The target is a DUF695 domain-containing protein from Cytophagales.

Target sequence: MTHPFYEFTIHNEALRFEFISVSQRVIRKVIVYQKLPFPNAYNLALGDIDEQGKADFEVTSDNGDRDYILATVIQTLIAFFEKHPRATVFITGSTPSRTRLYQAVIARELAEIQKRFEISGVTEMGDEPFRKGAPYKAFVISPK

Starting nanobody, numbered sequentially along the chain: EVQLVESGGGLVQAGGSLRLSCVASGITISDHMLAWYRQPPGNERDWVATILYALIFYADSVKGRFTVSRDNAKNTLYLQMNSLEPEDTATYYCWDQKYDIWGQGTLVTVSS

All structures and binding effects described here are computed predictions, not measurements.

## Variant 1: A54G

Ala54, in the binder's CDR2, rests against target Met125. With A54G installed, the nanobody is predicted to be a superior binder, and the change is kept. Gly54 trades the methionine contact for a backbone-to-backbone hydrogen bond with target Thr123, while binder Trp47 and Leu55 gain contacts with target Pro37 and Gly126, respectively. Removing the methyl group may let the two backbones approach more closely.

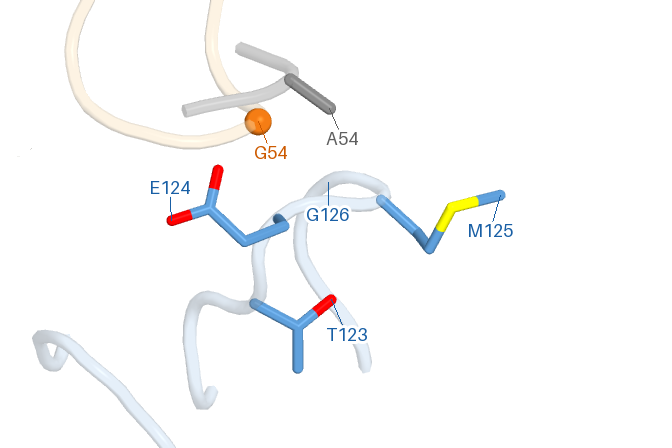
A54G beside target Thr123 to Gly126, with the old side chain gray, the new residue orange and target residues blue. Dashes in these pictures mark polar contacts in a single prediction; the text counts only contacts that most of the models share.

## Variant 2: G54L

This change replaces the glycine that now bonds to the backbone of target Thr123. G54L is predicted to be strongly unfavorable for binding relative to the best design so far, so Gly54 stays. The variant cannot be placed reliably on the target. Since even alanine fares worse than glycine, the site probably leaves little room for a side chain or needs a backbone shape that favors glycine.

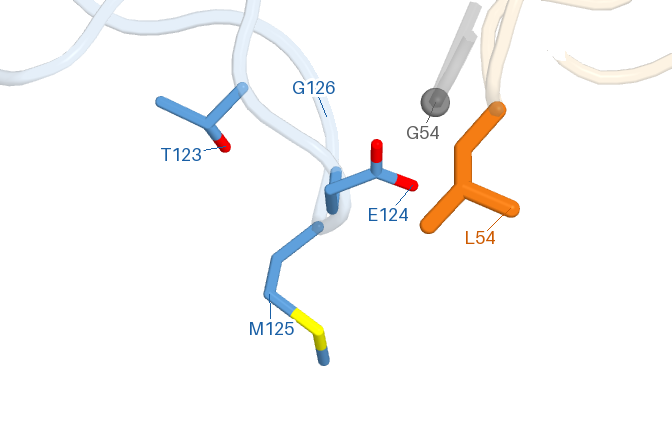
G54L with target Thr123, Glu124, Met125 and Gly126.

## Variant 3: S30E+Y53S+K98R

In the best design so far, Ser30 (CDR1) and Lys98 (CDR3) make no lasting target contact, while Tyr53 (CDR2) lies against target Val122, Glu124, Lys137 and Ala138. The computed binding call for S30E+Y53S+K98R is a gain, and all three changes are carried forward.

Glu30 forms a salt bridge with target Lys137 despite the nearby negative charge of target Glu124, and binder Asp31 now pairs with the same lysine. Ser53 also touches that lysine and hydrogen-bonds to the backbone of target Thr123. Arg98 hydrogen-bonds to target Thr92 and touches target Ser94. Binder Met33 and Leu52 add contacts with target Phe90 and Ala138, respectively. Better polar complementarity is a plausible cause, but no single change can be credited.

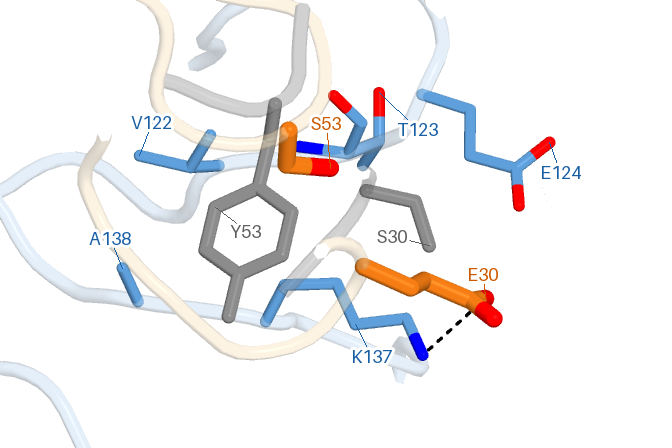
Y53S and S30E with target Val122, Thr123, Glu124, Lys137 and Ala138.

## Variant 4: E30Q+S53W+R98Q

Binder Glu30 and Ser53 engage target Lys137, Ser53 also bonds to target Thr123, and Arg98 meets target Thr92 and Ser94. According to the prediction, E30Q+S53W+R98Q probably impairs binding severely, and the set is dropped.

Neither glutamine holds a contact, and Trp53 lies against target Glu124 and Lys137 without the serine's hydrogen bond. The binder also loses the Asp31 salt bridge, the Leu52 contact with target Ala138 and a hydrogen bond from Gln97 to target Gln34. Lost charges and added bulk may both disturb the polar network.

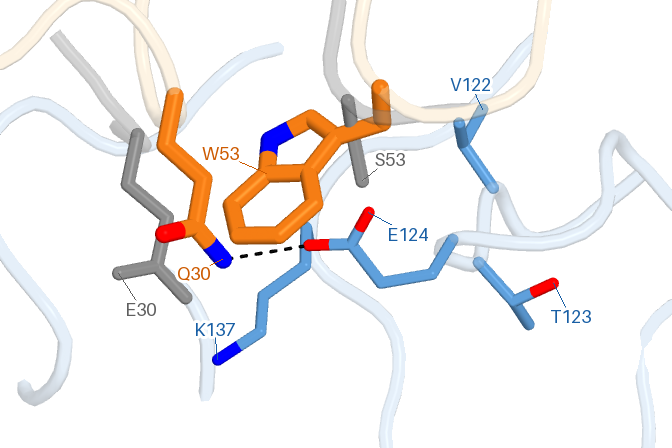
S53W and E30Q with target Val122, Thr123, Glu124 and Lys137.

## Variant 5: L55E

Leu55 in CDR2 sits against target Val122, Gly126 and Asp127. With L55E installed, the nanobody is expected to be a far inferior binder, and leucine is retained. No dependable binding arrangement emerges. A carboxylate would likely be poorly accommodated between a nonpolar valine and a negatively charged aspartate.

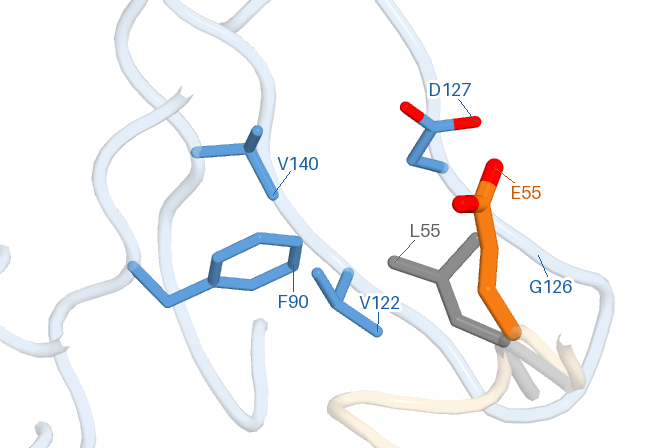
L55E laid onto the earlier design's pose, with target Phe90, Val122, Gly126, Asp127 and Val140.

## Variant 6: Q97F

Gln97 in CDR3 hydrogen-bonds to target Gln34 and touches target Leu36 and Asn43. Q97F is modelled as favorable for binding and joins the best design so far. Phe97 contacts all three residues without the hydrogen bond, while binder Met33 loses touch with target Phe90. A broad nonpolar ring over the leucine may be worth more here than a polar bond that must compete with water.

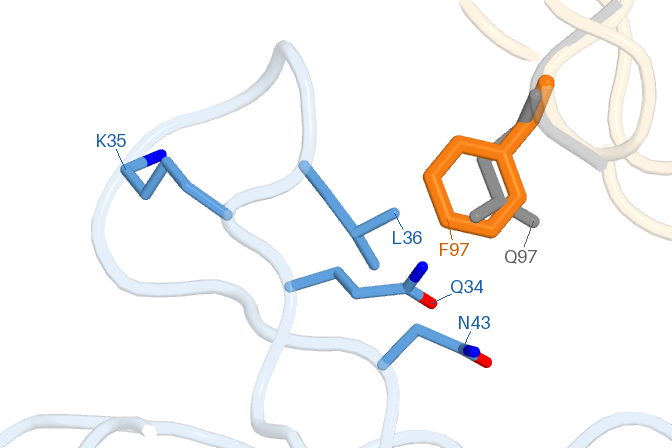
Q97F with target Gln34, Lys35, Leu36 and Asn43.

## Variant 7: D31L+L55V+F57W

Asp31 in CDR1 pairs with target Lys137. In CDR2, Leu55 touches target Val122, Gly126 and Asp127, and Phe57 meets target Phe38 and Phe90. The predicted binding call for D31L+L55V+F57W is a large loss, and none of the changes is adopted. The modelled complex is too uncertain to assign contacts. Removing a salt bridge and shortening the leucine are both plausible causes, but this variant does not separate the three changes.

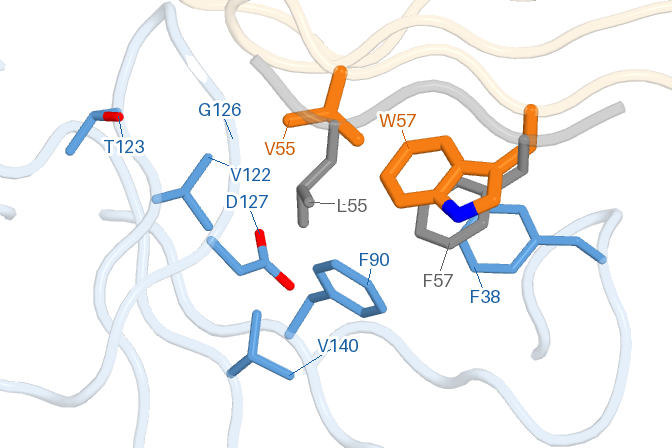
L55V and F57W with target residues including Phe38, Phe90, Val122 and Asp127.

## Variant 8: G54L

Gly54 still bonds to the backbone of target Thr123, now in a binder that also carries S30E+Y53S+Q97F+K98R. In this setting, G54L is predicted to impair binding severely and is discarded. Again no reliable pose results, which suggests that the contacts gained elsewhere do not relax the preference for glycine.

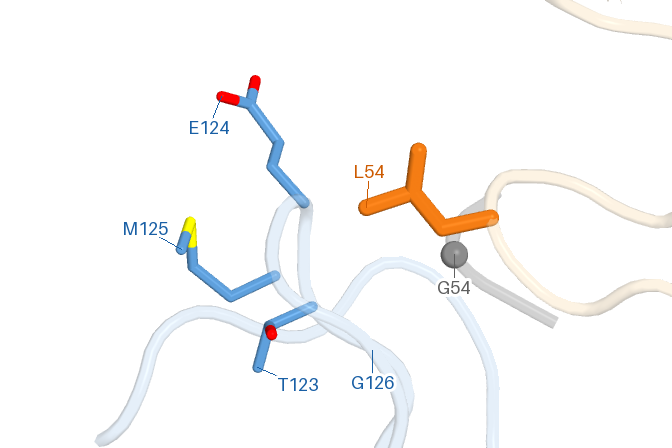
G54L beside the target segment from Thr123 to Gly126.

## Variant 9: S53N

Ser53 in CDR2 hydrogen-bonds to the backbone of target Thr123 and touches target Lys137. With S53N installed, the nanobody is computed to be a much poorer binder, so serine stays. Asn53 contacts and hydrogen-bonds to target Thr92 instead. Binder Glu30 loses its packing and salt bridge with target Lys137, and binder Leu52 leaves target Ala138. The small hydroxyl side chain seems to support an alignment that even a modestly larger polar group disturbs.

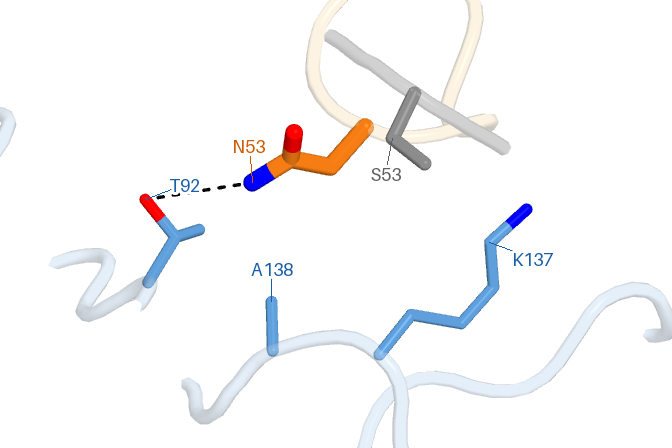
S53N with target Thr92, Lys137 and Ala138, the earlier binder laid onto the new pose.

## Variant 10: F57D

Phe57 in CDR2 lies against the rings of target Phe38 and Phe90. F57D is predicted to be highly unfavorable for binding and is not kept. Asp57 touches target Phe38 and Pro39 but not Phe90, which binder Leu55 now contacts, and binder Leu52 loses a contact with target Thr92. A short, charged side chain probably cannot span this aromatic patch and is costly to remove from water.

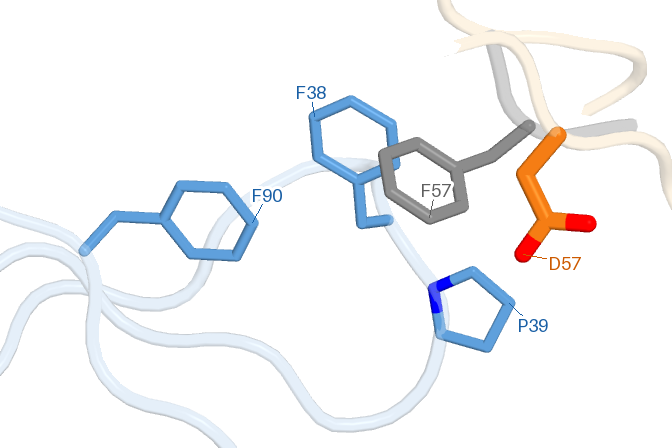
F57D with target Phe38, Pro39 and Phe90.

## Variant 11: L55I

Binder Leu55, which contacts target Val122, Gly126 and Asp127, is exchanged for its isomer. The computed binding call for L55I is a large loss, and Leu55 remains. Without a trustworthy pose, contacts cannot explain the result. Isoleucine is similarly nonpolar but branches nearer the backbone, as valine does, so side-chain shape probably matters here in addition to polarity.

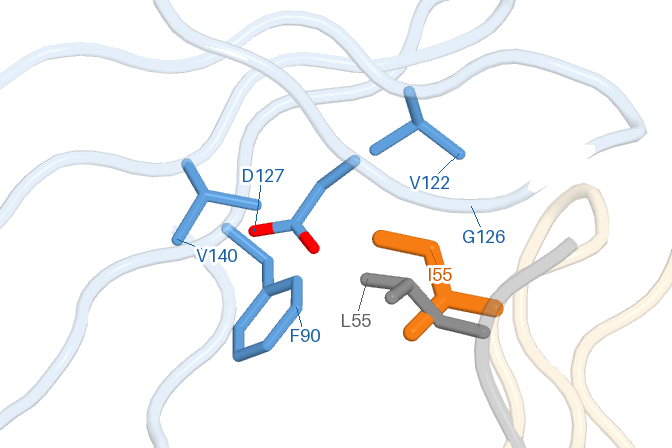
L55I with target Phe90, Val122, Gly126, Asp127 and Val140.

## Variant 12: F57W

Binder Phe57, the partner of target Phe38 and Phe90, receives a larger ring system. F57W probably makes little difference to predicted binding, and the best design so far is unchanged. Trp57 keeps both partners, and binder Met33 gains a contact with target Phe38. Either aromatic residue appears adequate, which points toward D31L, L55V or their combination with the tryptophan as the source of the loss in variant 7.

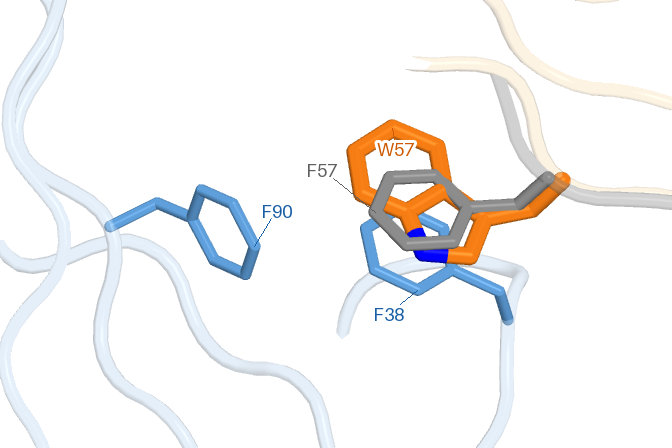
F57W with target Phe38 and Phe90.

## Variant 13: Y99E

Tyr99 in CDR3 has no persistent partner on the target. With Y99E installed, the nanobody is expected to be a roughly equivalent binder, and the change is not carried forward. Glu99 finds no partner either, so this position likely contributes little to the interface.

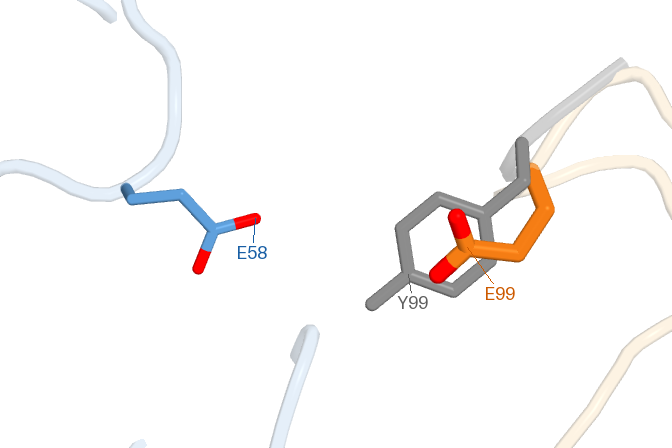
Y99E with target Glu58.

## Variant 14: F97K

Phe97 in CDR3 covers target Gln34, Leu36 and Asn43. F97K is computed to be unfavorable for binding, and phenylalanine is retained. Lys97 hydrogen-bonds to target Gln34 and touches the other two residues, much as the original glutamine does. Both flexible polar residues trail phenylalanine, suggesting that ring packing matters more than this hydrogen bond.

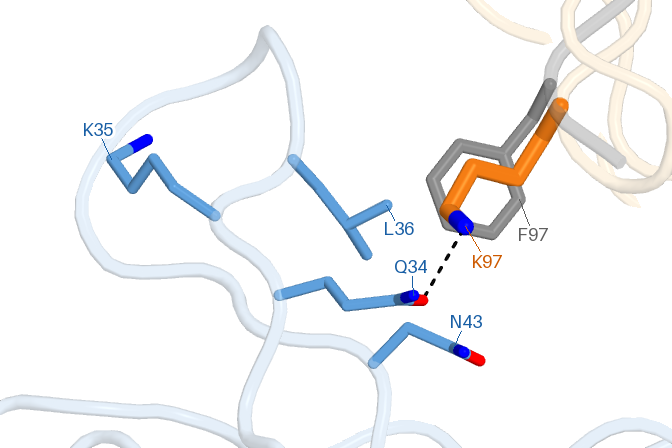
F97K with target Gln34, Lys35, Leu36 and Asn43.

## Variant 15: D31G

Asp31 in CDR1 forms a salt bridge with target Lys137. The predicted binding call for D31G is a loss, so aspartate stays. Gly31 makes no stable contact, binder Glu30 disengages from the lysine, and binder Ser53 loses its bond to target Thr123. Asp31 may therefore help position neighboring contacts as well as supply a charge.

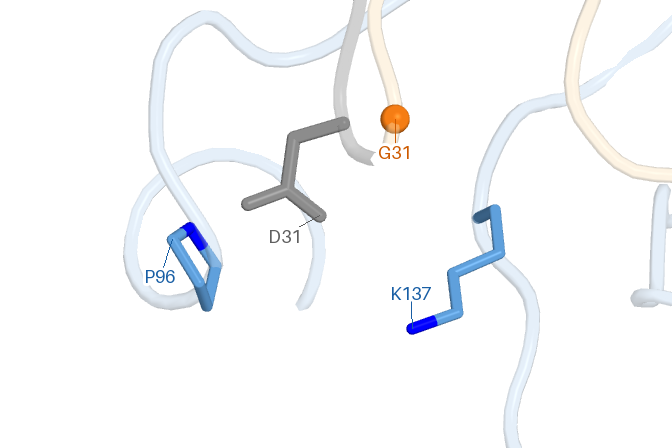
D31G with target Pro96 and Lys137.

## Final design and target preferences

Best design overall: EVQLVESGGGLVQAGGSLRLSCVASGITIEDHMLAWYRQPPGNERDWVATILSGLIFYADSVKGRFTVSRDNAKNTLYLQMNSLEPEDTATYYCWDFRYDIWGQGTLVTVSS

This design carries S30E+Y53S+A54G+Q97F+K98R. It is predicted to bind far better than the starting nanobody, and its interface is modelled with confidence.

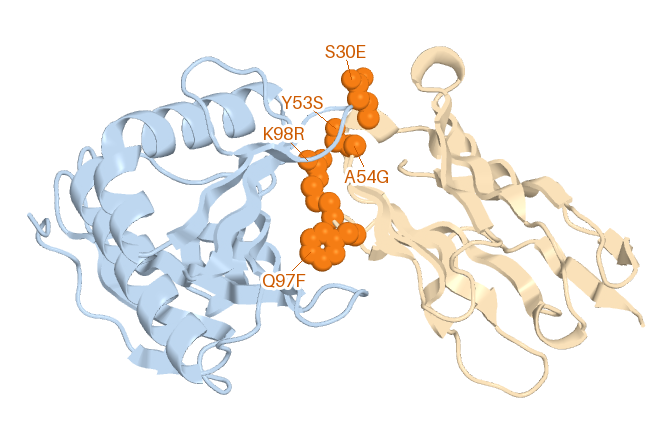
The final complex, with the target pale blue, the binder pale orange and side chains that differ from the start as orange spheres.

The predictions favor a closely fitted CDR2: serine at 53 and glycine at 54 to bond with the backbone of target Thr123, and leucine at 55 against target Val122, Gly126 and Asp127. They also favor phenylalanine or tryptophan at 57 for target Phe38 and Phe90, and phenylalanine at 97 over target Leu36. Binder Met33, Trp47, Thr50, Leu52 and Trp95 supply further packing but are not varied.

In CDR1, the predictions favor acidic residues facing target Lys137, with the clearest support for Asp31. Glu30 is tested only in combinations, as is CDR3 Arg98, which in the final model pairs with target Glu58 and touches target Ser94. Binder position 99 tolerates tyrosine or glutamate.

The changes predicted to weaken binding, and so best avoided, are adding a side chain at binder position 54, enlarging Ser53, replacing Leu55 even with isoleucine, exchanging the rings at 57 or 97 for charged groups, and removing the carboxylate at 31.